Biochemist: A phenylalanine sits at the end of a largely hydrophobic helical stretch in our target, a winged helix-turn helix domain-containing protein.

The target sequence is: MDESPLPIITDTTGLSTGYRILWRLKYLGLSIFGPAERRVVLSPRERAKWDRAMKVKAAHEAAGTQPDEQTLYTVSRMEPRRRPN

The starting minibinder is: SLKTARLIAAVRELLSEYLKEVPEYREFARRQDVGIFETIKLYVHDQVRKRNGGRLTDAGIGDFIAELIMKALRRLKRRDGAAHRRFMDDLAAD

Predicted complex (target, then binder):
Amino acid sequence: MDESPLPIITDTTGLSTGYRILWRLKYLGLSIFGPAERRVVLSPRERAKWDRAMKVKAAHEAAGTQPDEQTLYTVSRMEPRRRPN
Amino acid sequence: SLKTARLIAAVRELLSEYLKEVPEYREFARRQDVGIFETIKLYVHDQVRKRNGGRLTDAGIGDFIAELIMKALRRLKRRDGAAHRRFMDDLAAD
């Protein structure tokens, strides 16, 4: 499986300003205080990137618009391992 | 990156200044024999375990850290609006 770090997506469709601030603070906090010995794919930081991409994708689906390639890539990287269809 | 390292340092400073005023943290810190930032990490883990029946989970860590940073930011805003603005600007630039 590809184990490279997930991108932090640039598309913020459907993300409130409050959510974006809290997300970034949680991401930074996990970088400081999270467990150091997890595999990249299963790490809390990588899960946070994937969760954010899922939220953006869901917003596009609700609006009838298409998510960008970066967002779709990010979602697909962890979907078989994290969210059984 | 240098921007990420600066922001991490800012978070550490923010939490250090806030936690000095938290009685539960002060009592916890008295029992530790390591540096301040390791003490804060141990405190975070201890608090997460207390809230989760002894379990240290990634979700619990994330939730508690977010809560802690938000409380520290509210305190900073009340005491030093300029410093609060600088922190938020640094956060947005990252």

How do they meet?

Structural biologist: That residue is target F33, surrounded by binder L15, I40, K41 and I65. The binder's first helix also covers target L28 and I32, while its fourth and fifth cover L25. All structures and effects here are model predictions, untested by experiment.

Biochemist: Call the best design so far the template. What does D63L+F87V do to it?

Structural biologist: It is predicted to weaken binding. In the template, D63 forms a salt bridge with target K26, and F87 rests on target L25. The mutant cannot be placed reliably, and either edit could be responsible.

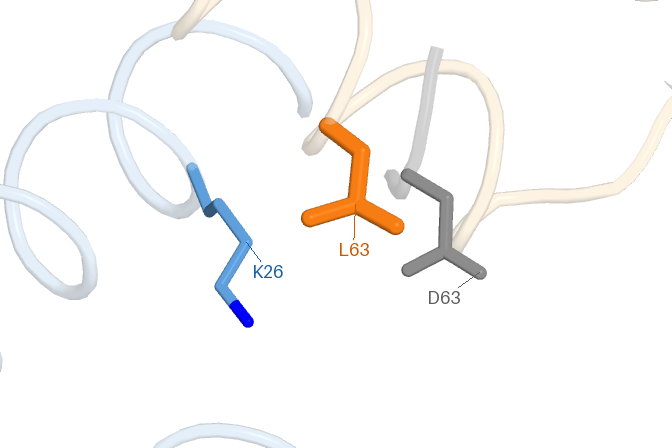
D63L beside target K26, with the old side chain gray, the new one orange and target residues blue. These views use one predicted model apiece and draw its polar contacts as dashes; the description keeps to bonds found in a majority of the models.

Biochemist: What about L73S, in helix 4?

Structural biologist: Predicted binding is essentially unchanged, so the template stays. Leucine only grazes target L25, so little seems lost when serine makes no lasting contact. Binder I61 also picks up target F33.

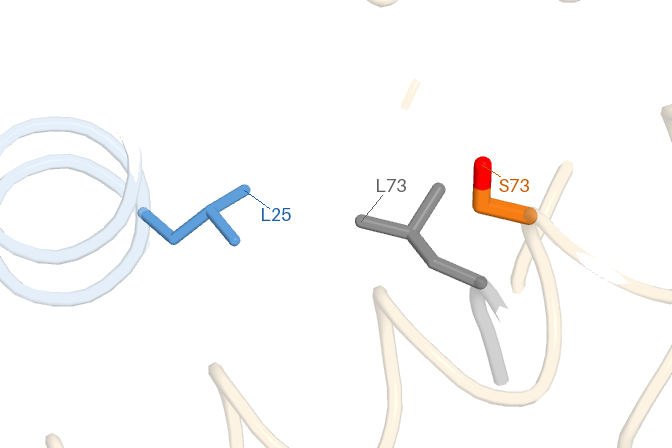
L73S near target L25.

Biochemist: And R12E+K41D+I65M?

Structural biologist: That mutant is a poorer predicted binder. Originally R12 brushes target I32, K41 lies against target F33, and I65 covers target G29 and F33. No dependable arrangement emerges afterward. New acids beside this greasy patch may be unfavorable, but methionine could also contribute.

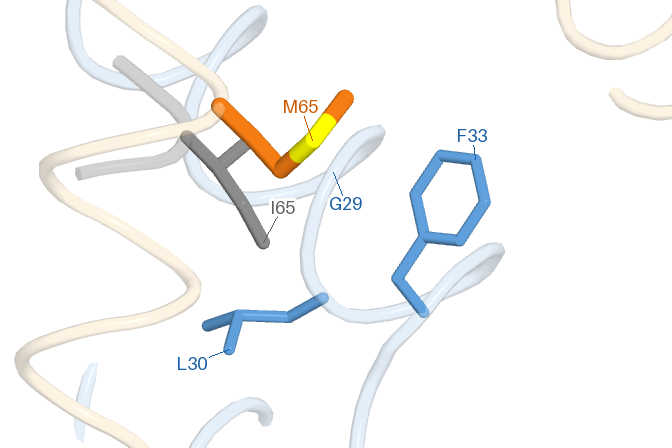
I65M with target G29, L30 and F33.

Biochemist: How does I8A+D94E fare?

Structural biologist: It is predicted to be tolerated, without displacing the template. Alanine still reaches target I32, and binder R12 settles there too. The terminal salt bridge to target R24 fades to a glancing contact, suggesting it is dispensable.

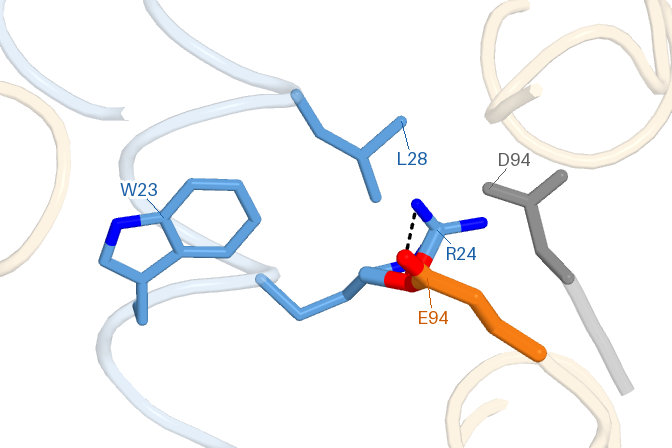
D94E with target W23, R24 and L28.

Biochemist: What happens with Y43W+D58A?

Structural biologist: Predicted binding stays about level, and neither edit is kept. Neither aromatic residue at 43 engages the target steadily. Alanine at 58 gives up a salt bridge with target R38 but keeps touching target P44.

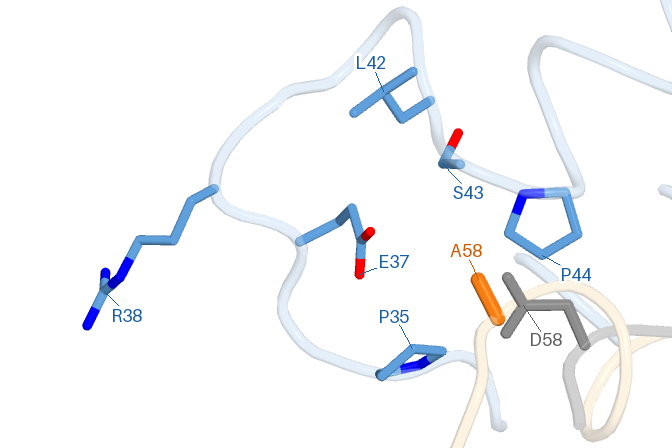
D58A with target residues including R38 and P44.

Biochemist: And F87D alone?

Structural biologist: This edit is predicted to be damaging. It replaces the helix 5 ring lying on target L25 with a charge, and the binder's placement becomes uncertain. That leucine probably needs a hydrophobic cover.

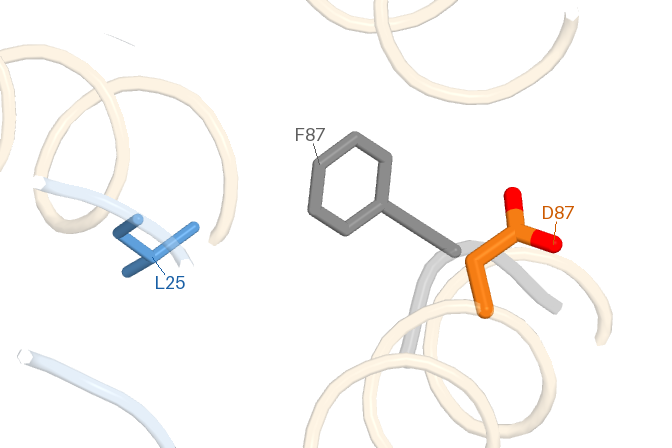
F87D beside target L25.

Biochemist: What of G62E+F87S?

Structural biologist: Predicted binding is reduced. G62 sits just within reach of target K26 and L30, where glutamate might be crowded, and serine again removes the ring from target L25. With no trustworthy complex, the two effects cannot be separated.

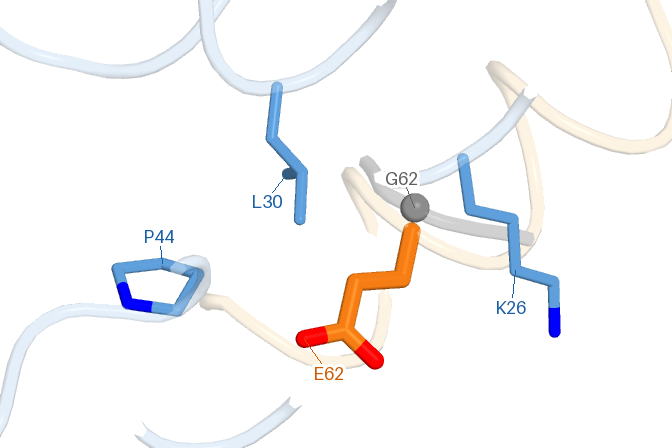
G62E with target K26, L30 and P44.

Biochemist: How about L7Q+G62A?

Structural biologist: The pair is predicted to boost binding, and this mutant becomes the template. Glutamine preserves leucine's packing against target L28 and adds a hydrogen bond to target R24. Alanine's methyl rests on target K26 and L30, which glycine hardly reached. Binder T4, I61 and L91 also gain contacts with target R24, F33 and I21, respectively. Either edit, or both, could account for the gain.

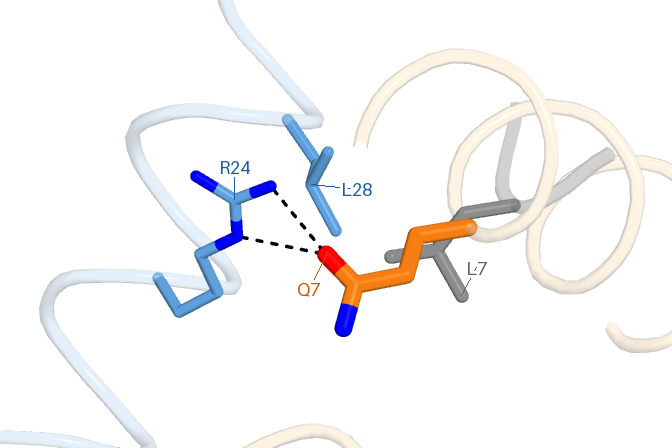
L7Q with target R24 and L28.

Biochemist: What does F28H+I36E+D58A do?

Structural biologist: It gives a better predicted binder, so all three edits carry forward. Binder positions 28 and 36 have no stable target contact before or after. D58 in this template only packs against target P44, as does alanine. Binder F37 newly meets target F33, but the contacts do not reveal which edit helps.

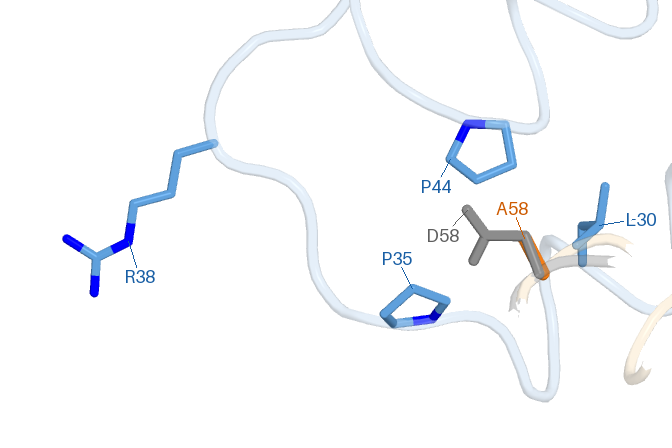
D58A with target L30, P35, R38 and P44.

Biochemist: And V11E+L91I?

Structural biologist: Together they are predicted to diminish binding. V11 lies on target I32; glutamate also reaches target L25 and L28 and hydrogen-bonds to the G29 backbone. Isoleucine at 91 retains target I21, R24 and L25. Other contacts appear, but binder A62 and F37 lose their packing. Burying a charge among hydrophobic residues plausibly costs more than the new contacts repay.

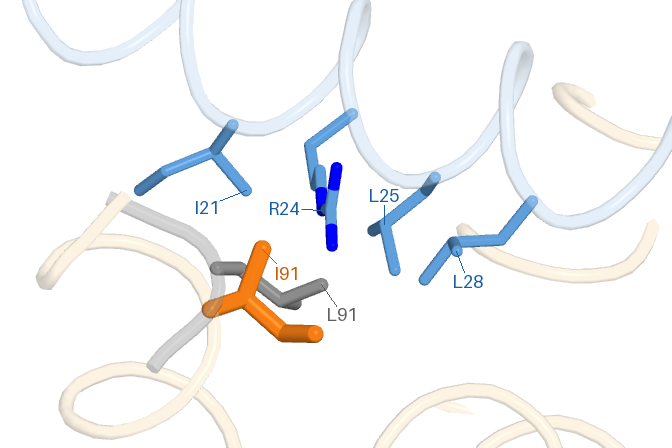
L91I with target I21, R24, L25 and L28.

Biochemist: What comes of A58R+M88P?

Structural biologist: Predicted binding is sharply reduced. Arginine keeps target P44 and adds P35, but proline loses methionine's contact with target I21. Binder A66 also leaves target K26, and binder D94 loses a backbone hydrogen bond to target R52. I suspect proline disrupts helix 5, though it is not tried alone.

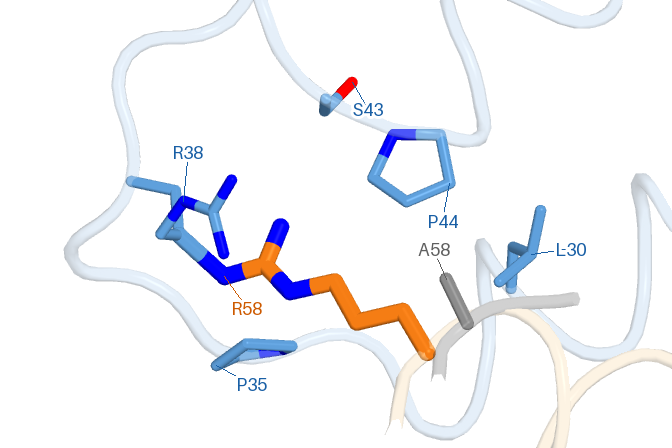
A58R with target residues including P35 and P44.

Biochemist: How does F37N+D63N compare?

Structural biologist: It is predicted to be roughly neutral, and the template stands. Position 37 loses its packing against target I32 and F33, while the salt bridge from 63 to target K26 becomes a hydrogen bond. Neither that ring nor that charge appears essential.

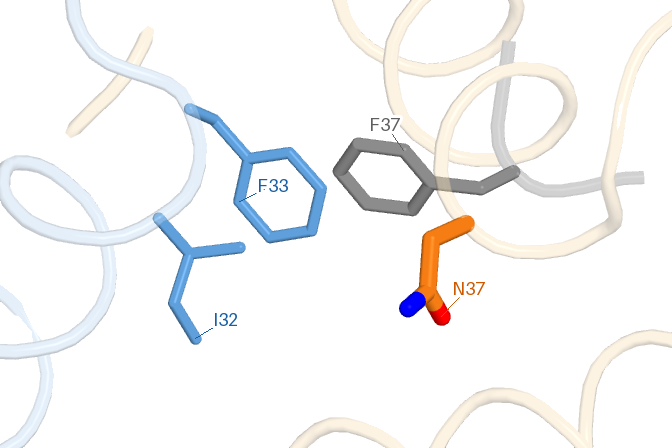
F37N beside target I32 and F33.

Biochemist: And I65A?

Structural biologist: It is predicted to strengthen binding greatly, and it joins the template. Alanine touches target G29 and F33, just as isoleucine did. Because glycine has no side chain, a small partner may let helix 4 sit more snugly against the target helix. Nearby packing does shift: binder A66 moves from target K26 to L25, binder I8 gains target S31, and binder F37 leaves target F33.

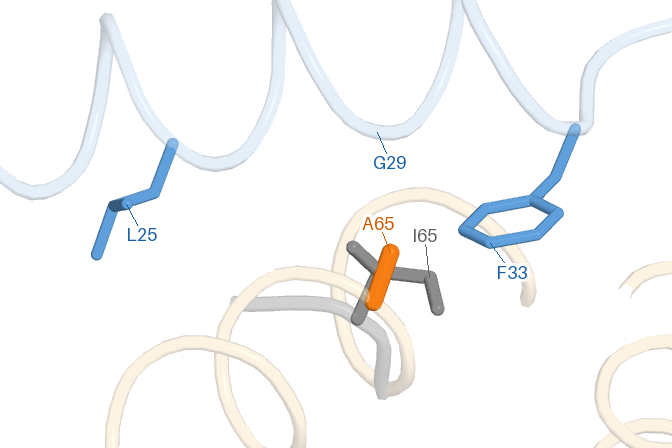
I65A with target L25, G29 and F33.

Biochemist: What about L15R+A65T?

Structural biologist: This is a poorer predicted binder than the template. Arginine abandons leucine's contact with target F33, and binder I8 loses target S31. Threonine still meets target G29 and F33, but is branched like isoleucine. Renewed crowding, lost hydrophobic packing or both could explain it.

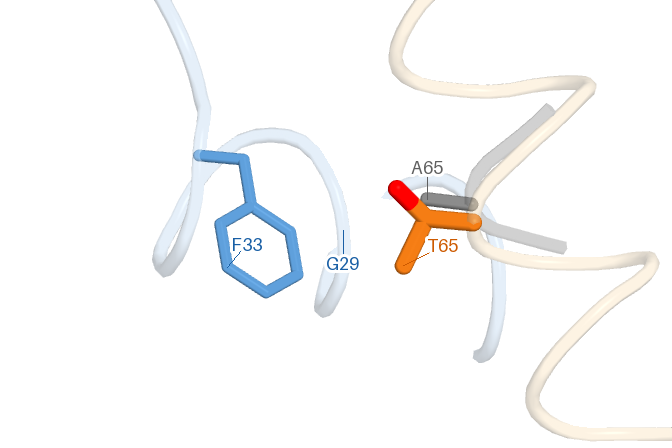
A65T with target G29 and F33.

Biochemist: And V44A, in helix 3?

Structural biologist: Predicted binding hardly moves, so valine stays. Both side chains touch target F33, although binder A66 loses target L25. Trimming brings no evident benefit here.

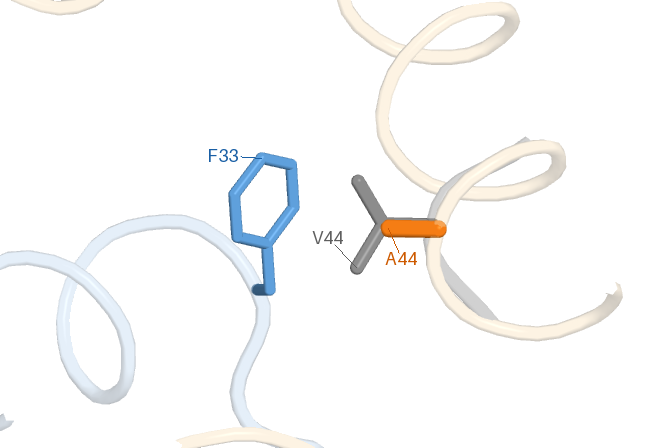
V44A beside target F33.

Biochemist: What does V34A+E36V+K71L do?

Structural biologist: The combination is predicted to be tolerated, but is not adopted. These positions, in a loop, helix 3 and helix 4, make no persistent target contact in either form.

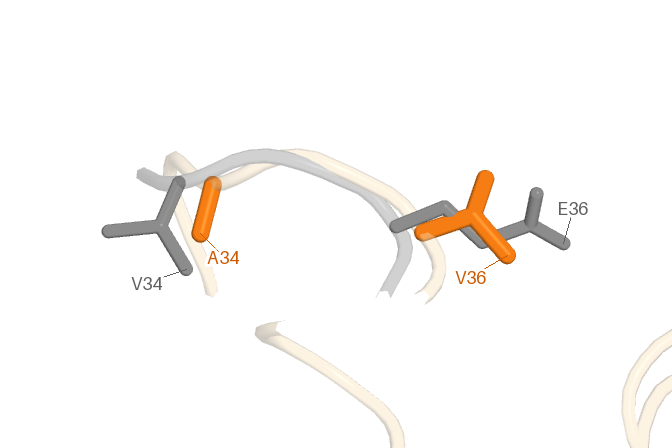
V34A and E36V, with no target residue close enough to draw.

Biochemist: And L73A?

Structural biologist: Predicted binding is about the same, leaving the template in place. Neither residue holds on to the target, and binder I8 loses target S31 at no apparent cost.

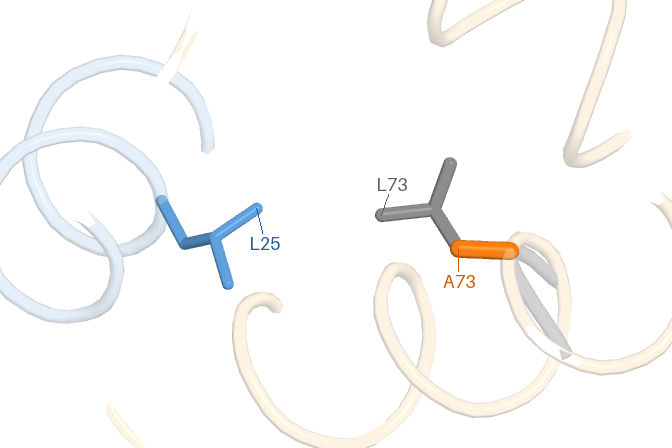
L73A near target L25.

Biochemist: Which design comes out best overall?

Structural biologist: The one carrying L7Q+F28H+I36E+D58A+G62A+I65A. It is a far better predicted binder than the start, with a confidently modelled interface.

Its sequence is: SLKTARQIAAVRELLSEYLKEVPEYREHARRQDVGEFETIKLYVHDQVRKRNGGRLTAAGIADFAAELIMKALRRLKRRDGAAHRRFMDDLAAD

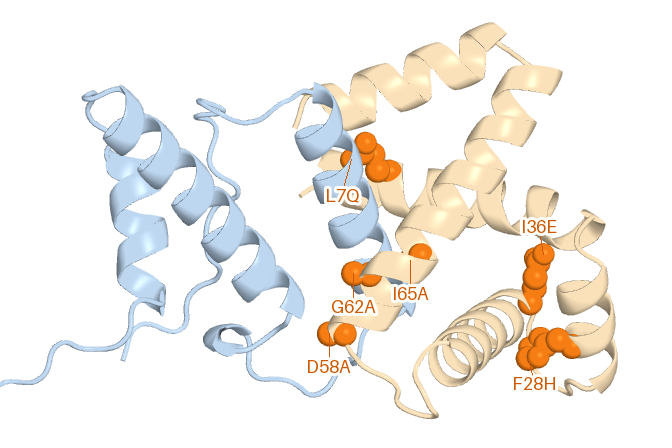
The final complex, with the target pale blue, the binder pale orange and side chains that differ from the start as orange spheres.

Biochemist: So what does this target want from a binder?

Structural biologist: The predictions favor a close hydrophobic fit around its helix. Binder L15, I40, K41, V44 and I61 enclose target F33, while binder H45 hydrogen-bonds to its backbone. Binder I8 and V11 cover target I32, and binder I69, M70, M88 and L91 cover the patch at target I21 and L25. Phenylalanine is worth keeping at binder 87, although its direct contact does not persist in the final model.

The clearest preference is for alanine at binder 65, opposite target G29. Alanine at 62 and glutamine at 7 are favored as a pair. At the edge, target R24 and K26 take polar partners, and hydrogen bonds seem to suffice.

The predictions argue against aspartate at binder 87 and bulk at 65. Less certainly, since those edits come in combinations, they also disfavor charges at 11 or 15, acids at 12, 41 or 62, and proline in helix 5.